# Designing an antibody Fv against an Achromobacter GrlR family regulatory protein

Target, the GrlR family protein or possibly one domain of it: MLNGLWHLVFQVPGDHGGGAVVIDGGKALGGDAACTYIGKITEQDGEVSGELAIRYVNRAFPPLIPQLPNYTVVVIGRLDGKSLKLVGTLPGVPGAPEISITGTKHTDL

Starting Fv: VH: EVQLVESGGVVVQPGGSLRLSCAASGFTIDKSTLSWVRQAPGKGLEWVSLIITKIDLTYYADSVKGRFTISRDNSKNSLYLQMSSLRAEDTALYYCASNTSGSKEKPGFGMNVWGKGTTVTVSS VL: DIQMTQSPSSLSASVGDRVTITCQASQVIDTFLNWYQQKPGKAPKLLIYDASSLYTGVPSRFSGSGSGTDFTFTISSLQPEDIATYYCQQGLSPSRTFGPGTKVDIK

Co-folded model of the target and the binder:
């Protein structure tokens, strides 16, 4: 079940980061020390799709992608029990690498 | 002491090629954002190219796209600008500049380290 | 690319005067704006980042303000060593375009 509190790990070439997101009824709200995540993530038959707007808000911390403060991540992947495996793309940032995203559910809603 | 030192600027013919180098010391480039910025004689600053070294993401000014290539060599702690199809309007002092966000230095997204530049002259 | 403009292109003022320079972006850049000083024959120096944050070692007579598209740089009391050209630069987009610069001279 997609609804819940998720711990996310984001991987880019040569680095990684983490954050948390609550997914409830297709709405996704979360963040990390530097950025907020706001968007929509839905699931049908184990297939997950959606998008997250990433906004750099806490200037005391660097963002995962250096010097890239605001962007949208479009995600596609699969839900398997309490695990998410997603691939993210950045359509507003030509040439950006794909982001590997893994999630672990910590709490049902 | 953090430092950037550019080299390789010479006089070159129109249509020619040239590679500029920028040696970094006092910090490692693999966690930095680096740029080439040029200044034509008597003119303002013009951003040329940027690399986000962590993810190898590169950007170019429209005036140089397809002609210039930014690159780096982590083992030499160096940034490069490969220039080709050079034109008279490429004549400038070329600076290497870096954002070195460390624990004490908080430049935001600003370029806080600059070299002294290397001069490229494109003339017949 | 985000285009940057500055006003005025040049100015002359007396020592002790308040100097104000404006910068405009062609699209909203939030507070991702930097100010640089370039003295004749020298490399640029970062003065202000994130529109209003003073970089390490920069004298407090320098300040910046603004957000969105309209930004202001101020020297509260102009000093002889402030003769330079001042550039704004947007930092939102990786295409780090500069403004055309404002030359500041002493009368």
């Amino acid at each position: 079940m997609l609804n819940g509190l998720w711990h996310l790990v984001f991987q880019v070439p040569g680095d990684h980061g983490g954050g948390a997101v609550v997914i409830d009824g297709g709405k996704a709200l979360g963040g990390d020390a530097a950025c907020t995540y706001i968007g929509k993530i839905t699931e049908q038959d184990g297939e997950v799709s959606g998008e997250l707007a990433i906004r750099y808000v806490n200037r005391a911390f660097p963002p995962l992608i250096p010097q890239l403060p605001n962007y949208t991540v479009v995600v596609i992947g699969r839900l398997d029990g309490k695990s998410l495996k997603l691939v993210g793309t950045l359509p507003g940032v030509p040439g950006a690498p794909e982001i590997s995203i893994t999630g672990t559910k910590h709490t049902d809603l | 002491e953090v430092q950037l030192v550019e080299s390789g600027g010479v006089v070159v013919q129109p249509g020619g090629s040239l590679r500029l180098s920028c040696a970094a010391s006092g910090f490692t480039i693999d966690k930095s954002t680096l740029s080439w910025v040029r200044q034509a004689p008597g003119k303002g600053l013009e951003w040329v190219s940027l690399i986000i070294t962590k993810i190898d993401l590169t950007y170019y000014a429209d005036s140089v796209k397809g002609r210039f290539t930014i690159s780096r060599d982590n083992s030499k702690n160096s940034l490069y600008l490969q220039m080709s199809s050079l034109r008279a309007e490429d004549t400038a002092l070329y600076y290497c500049a870096s954002n070195t966000s460390g624990s004490k230095e908080k430049p935001g997204f600003g370029m806080n380290v600059w070299g002294k530049g290397t001069t490229v002259t494109v003339s017949s | 690319d985000i285009q940057m403009t500055q006003s005025p292109s040049s100015l002359s003022a007396s020592v002790g005067d308040r100097v104000t320079i404006t910068c405009q972006a062609s699209q909203v850049i939030d507070t991702f704006l930097n100010w640089y000083q370039q003295k004749p024959g020298k490399a640029p120096k970062l003065l202000i980042y994130d529109a209003s944050s003073l970089y390490t070692g920069v004298p407090s007579r320098f300040s910046g303000s603004g957000s969105g598209t309209d930004f202001t740089f101020t020297i509260s009391s102009l000093q002889p060593e402030d003769i330079a050209t001042y550039y704004c630069q947007q930092g939102l987009s990786p295409s780090r375009t500069f403004g055309p610069g404002t030359k500041v001279d002493i009368k």

Every structure and outcome described here came from computational prediction, and none was measured in a laboratory.

## The light chain facing R59, Q67 and P69

Trial 1 combined L:F32E and L:R96K, and predicted affinity fell sharply. (H: and L: mark the binder's heavy and light chains, each numbered sequentially; target residues have no prefix.) In the starting design, which was the running best, L:F32 lay against Y56, R59 and P69, while L:R96 hydrogen-bonded to Q67, including its backbone. The variant could not be placed reliably on the target. Replacing an aromatic ring with a charge may have spoiled the packing, but the two changes could not be judged separately.

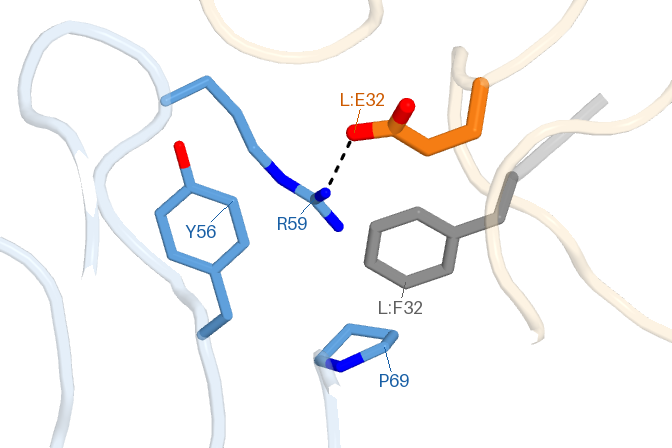
L:F32E beside Y56, R59 and P69, with the old side chain in gray, the new one in orange and target residues in blue. Here and below, any dashes link polar atoms that lie close in one sampled model; a bond that most other predictions lack is treated as absent in the text.

In trial 2, L:D50A was predicted to be strongly deleterious. L:D50, in CDR-L2, had formed a salt bridge with R59, and without it no dependable binding arrangement emerged. Alanine has neither the charge nor the reach to pair with arginine, so this bridge was probably an anchor.

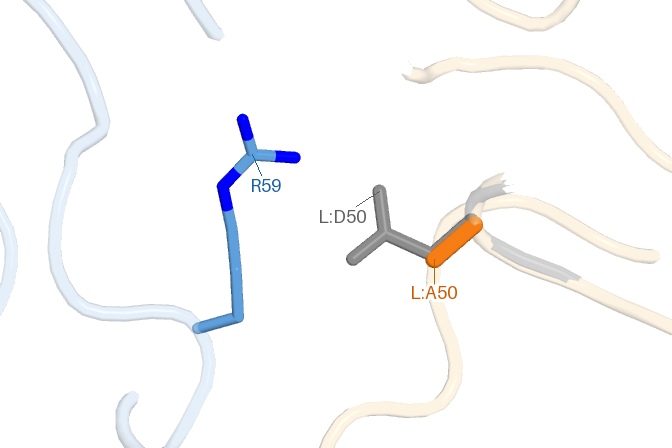
L:D50A near R59, with the variant laid onto the earlier design's pose.

Trial 3 introduced L:F32Y and left predicted affinity about the same. Tyrosine still rested on R59 and P69, though no longer on Y56. An aromatic face suits both a proline ring and the flat end of an arginine, and the added hydroxyl apparently offered no net advantage. The running best kept its phenylalanine.

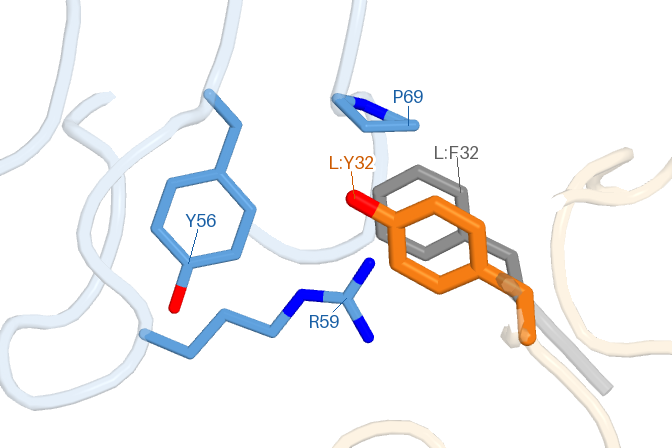
L:F32Y with target residues Y56, R59 and P69.

The change in trial 4, L:R96N, was predicted to be neutral. The shorter asparagine only grazed Q67, where arginine had made hydrogen bonds. H:N99 also lost its hydrogen bond to Q67, and H:F109 its packing against Q67 and P69. The contacts did not explain why these losses cost so little, but the arginine appeared dispensable. The change was not retained.

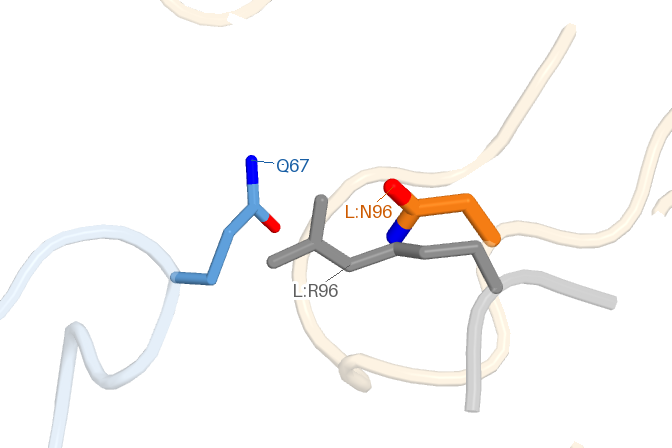
L:R96N with target residue Q67.

With L:D50L in trial 5, the modelled interaction got much weaker. The salt bridge to R59 was again removed, and the complex had no convincing model. Leucine is close to aspartate in size and branching, so its failure alongside alanine suggested that the site needed the carboxylate rather than mere bulk.

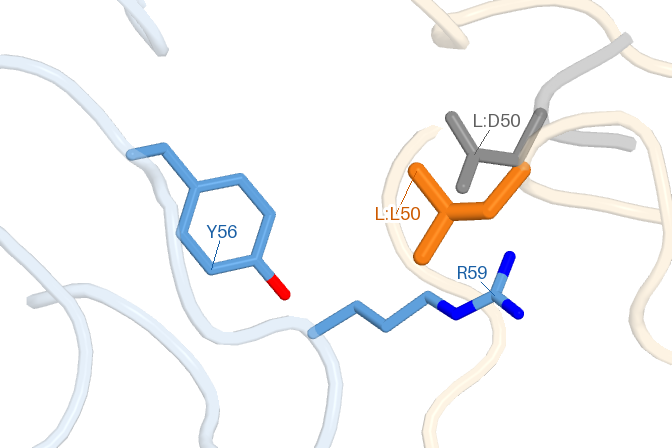
L:D50L with target residues Y56 and R59.

## CDR-H2 and the light-chain loops

Trial 6 paired H:Y59R with L:D50Y, and predicted affinity decreased steeply. H:Y59 had made only marginal contact with V93, whereas L:D50 had supplied the bridge to R59. The variant's placement was uncertain. Losing the aspartate could have been enough, given trials 2 and 5, so little was learned about arginine at H:59.

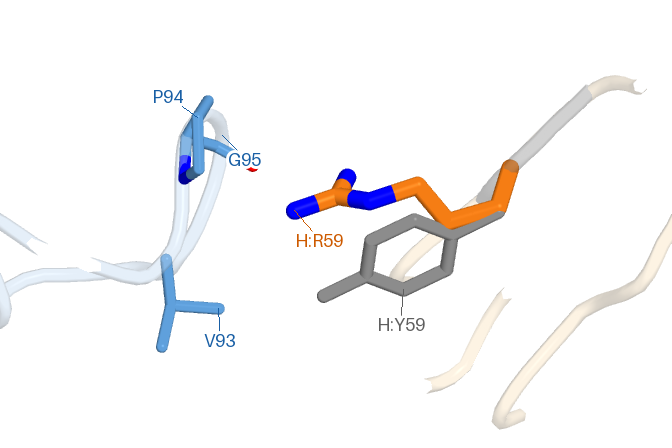
H:Y59R near V93, P94 and G95, with the variant laid onto the earlier design's pose.

H:Y59H and L:F32M, made together in trial 7, were predicted to be highly deleterious. The changes replaced the tyrosine at the edge of V93 and the ring lying on Y56, R59 and P69, and no trustworthy complex resulted. Flexible methionine may have been a poor substitute for a flat ring, which would fit the tolerance of tyrosine at L:32, although the histidine could also have contributed.

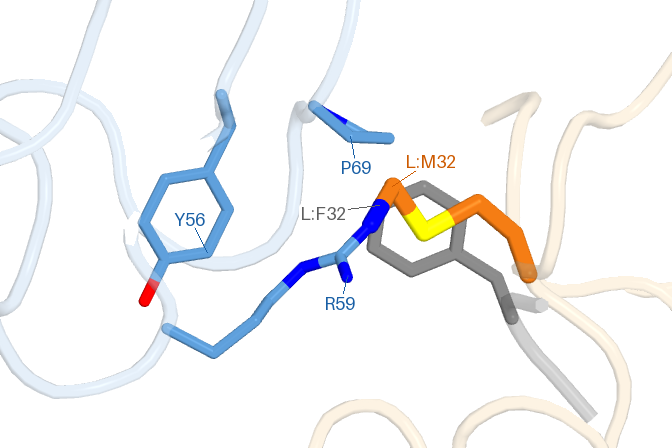
L:F32M with target residues Y56, R59 and P69.

Trial 8 made the single change H:I52Y, and the modelled interaction became far weaker. The isoleucine in CDR-H2 had packed against P66, a natural partner for a compact aliphatic side chain. With tyrosine, the Fv found no well-defined position. The larger ring probably did not fit the space beside this target loop.

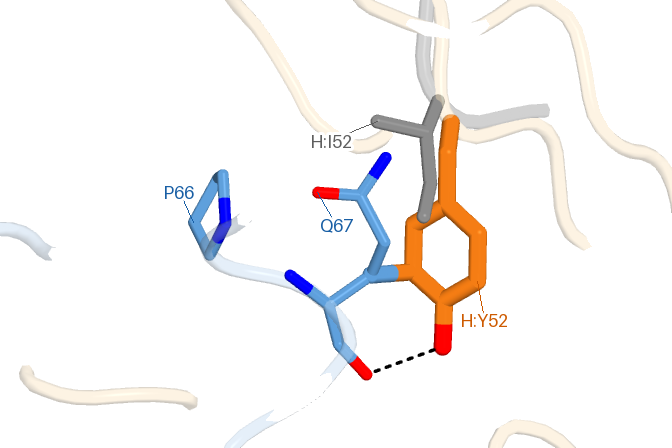
H:I52Y with target residues P66 and Q67.

## CDR-H3, CDR-L3 and their neighbours

In trial 9, H:F109L had a neutral effect on predicted affinity. The phenylalanine in CDR-H3 had covered Y56, Q67 and P69. Leucine kept Q67 and P69 but gave up Y56, and L:L92 also lost its packing on P69. A smaller hydrophobic group thus seemed adequate here, but with no gain the running best stayed as it was.

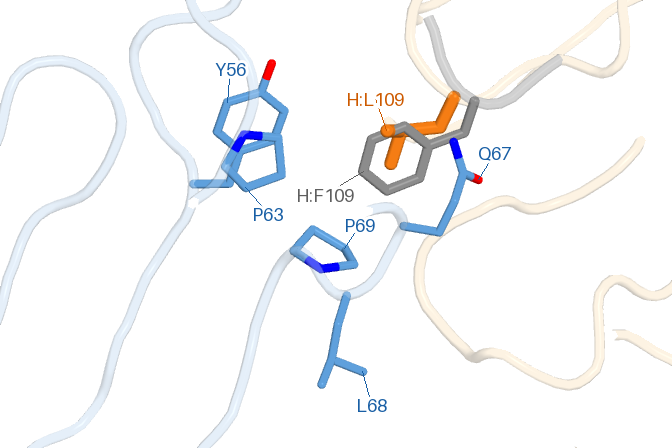
H:F109L with target residues Y56, P63, Q67, L68 and P69.

Trial 10 brought in H:G108R and L:P94D, which lowered predicted affinity greatly. H:G108 had only brushed Q67, and L:P94 had only brushed L68, yet the variant yielded no reliable complex. Glycine and proline often set the shape of a loop, so replacing them with charged residues may have distorted CDR-H3, CDR-L3 or both.

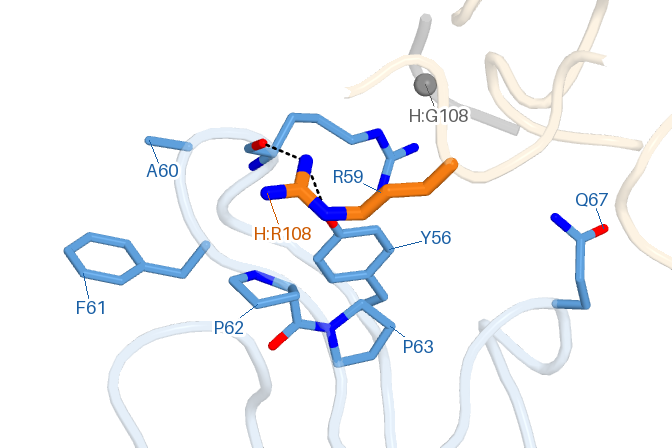
H:G108R with target residues Y56, R59, A60, F61, P62, P63 and Q67.

Trial 11 tested L:L92W, and predicted affinity rose. The leucine in CDR-L3 had packed on P69 alone, while tryptophan kept that contact and extended to N70. Its broad indole ring probably covered more of the surface where the target loop meets a strand. This variant became the running best, and L:W92 was carried forward.

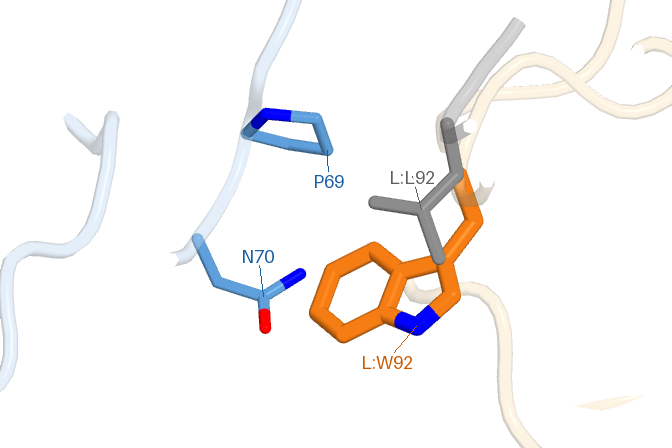
L:L92W with target residues P69 and N70.

In trial 12, H:T33Y with H:N99Q was predicted to be severely deleterious. Both original residues had met Q67, H:T33 of CDR-H1 through packing and H:N99 of CDR-H3 through a hydrogen bond. The variant had no credible placement. Since trial 4 had tolerated the loss of that hydrogen bond, crowding by the larger side chains was a likelier cause, though neither change was tested alone.

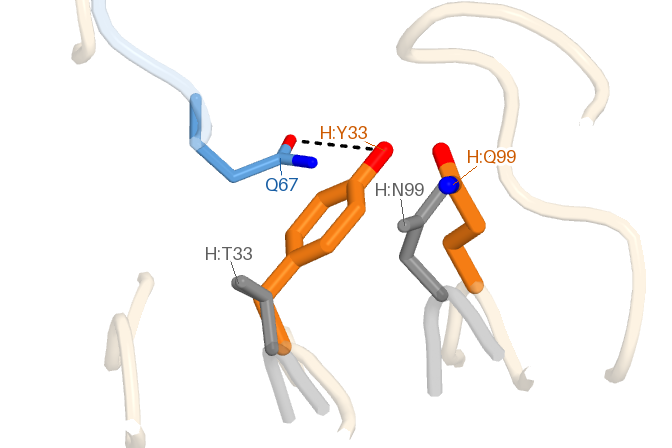
H:T33Y and H:N99Q with target residue Q67.

The modelled interaction got weaker in trial 13, which combined H:Y59G and H:F109N. Glycine gave up the tyrosine's light contacts with L68 and V93. Asparagine merely skimmed P66 and Q67, where phenylalanine had packed on Y56, Q67 and P69. Contacts also shifted along CDR-H2: H:K54 gained V12 and H:I55 gained I65, but H:I52 and H:K54 lost P66, and H:L57 lost G95. Together with trial 9, this suggested a preference for hydrophobic bulk at H:109, although the missing tyrosine may have shared responsibility.

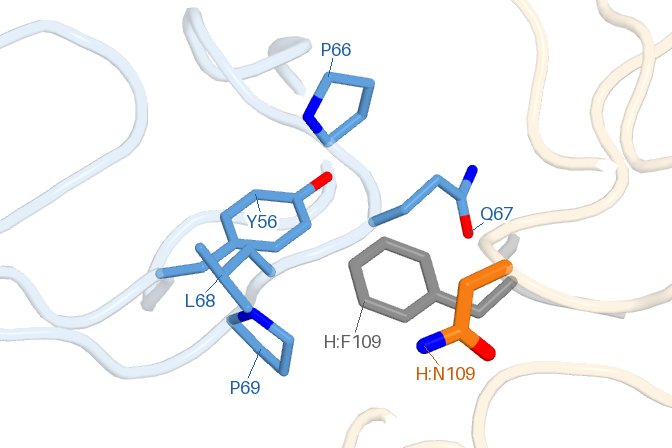
H:F109N with target residues Y56, P66, Q67, L68 and P69.

## The light-chain loops and the P66–P69 segment

Trial 14 made L:S53N, with essentially no change in predicted affinity. Neither serine nor asparagine at this CDR-L2 position made a persistent contact with the target, which probably explained why the exchange mattered so little. It was not carried forward.

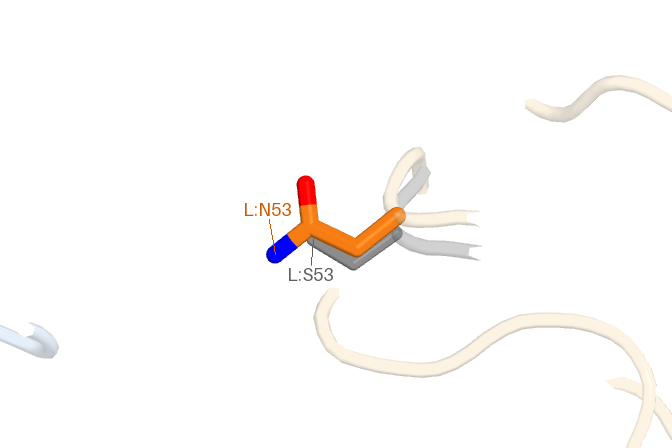
L:S53N, with no target residue close enough to be drawn.

For H:I52P and L:R96L in trial 15, predicted affinity dropped a long way. In the running best, H:I52 had packed on P66, Q67 and L68, and L:R96 had hydrogen-bonded to Q67. No well-supported complex remained. Proline may have altered the CDR-H2 backbone as well as removing the isoleucine's fit. Trials 4 and 8 made H:52 the stronger suspect, but leucine beside the polar Q67 could not be cleared.

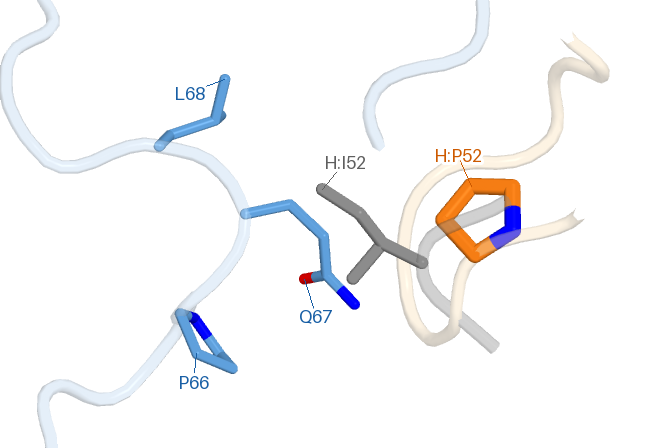
H:I52P with target residues P66, Q67 and L68.

Trial 16 combined L:T31D and L:G91A, and predicted affinity increased greatly. In CDR-L1, the hydrogen bond from L:T31 to R59 became a salt bridge from L:D31, while L:D30 released R59 and paired with R55. L:A91, like the glycine before it, only just reached P69. Across the interface, H:I55 gained packing on I65 and H:Y59 on L68, and H:L57 exchanged V93 and G95 for L90. Better charge pairing with the target's arginines was a plausible cause, but alanine may also have steadied CDR-L3, and neither change was isolated. Both were kept.

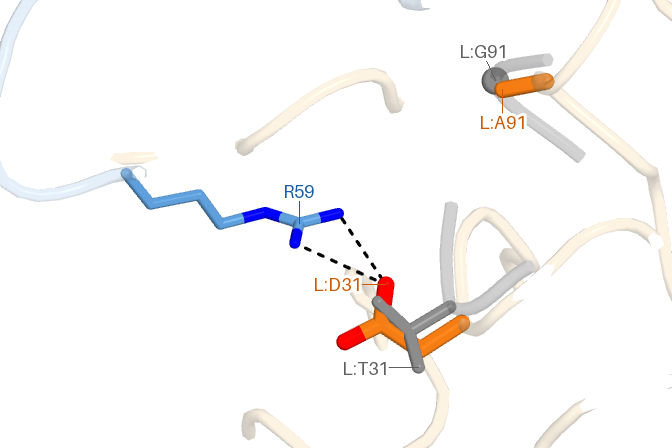
L:T31D and L:G91A, with target residue R59.

## What the target wants from a binder

The best design overall came from trial 16 and carried L:T31D, L:G91A and L:L92W. Its interface was modelled with confidence, and its predicted affinity was far above that of the starting Fv.

Final Fv: VH: EVQLVESGGVVVQPGGSLRLSCAASGFTIDKSTLSWVRQAPGKGLEWVSLIITKIDLTYYADSVKGRFTISRDNSKNSLYLQMSSLRAEDTALYYCASNTSGSKEKPGFGMNVWGKGTTVTVSS VL: DIQMTQSPSSLSASVGDRVTITCQASQVIDDFLNWYQQKPGKAPKLLIYDASSLYTGVPSRFSGSGSGTDFTFTISSLQPEDIATYYCQQAWSPSRTFGPGTKVDIK

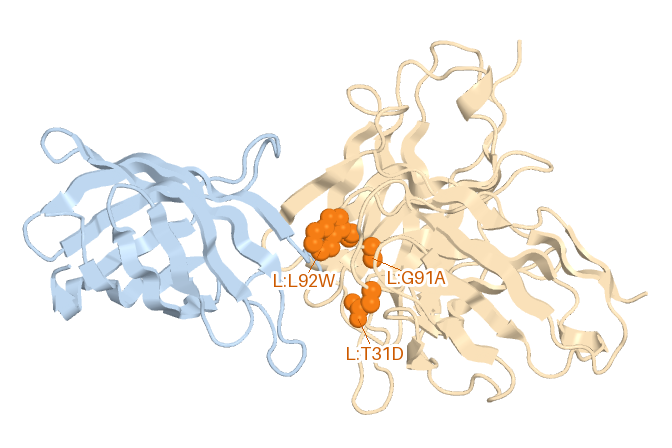
The whole final complex, with the target in pale blue, the binder in pale orange and the side chains that differ from the start as orange spheres.

The predictions favored acidic side chains facing the target's arginines. L:D50, paired with R59, had the clearest support, and in the final model L:D31 joined it while L:D30 engaged R55. Around P69 they favored broad nonpolar surfaces: phenylalanine or tyrosine at L:32, phenylalanine or leucine at H:109, and tryptophan at L:92, which finally packed on R55, P69 and N70 and hydrogen-bonded to N70 through its backbone.

Along P66–L68, the models favored keeping the compact H:I52, with H:T33, H:N99 and H:G108 around Q67 and L:P94 against L68, although only H:I52 was tested alone. H:I55, H:L57 and H:Y59 covered a hydrophobic patch formed by V12, I65, L68, L90, V93, A96 and P97, and H:K54 formed a salt bridge with D15. These roles rested mainly on modelled contacts. Asparagine was tolerated at L:96 and L:53 without predicted benefit.

Above all, the predictions argued against removing the charge at L:50 or placing a large ring at H:52. Less certainly, because the changes came in pairs, they disfavored nonaromatic residues at L:32, a small polar residue at H:109, larger side chains at H:33 and H:99, and charged replacements for H:G108 and L:P94.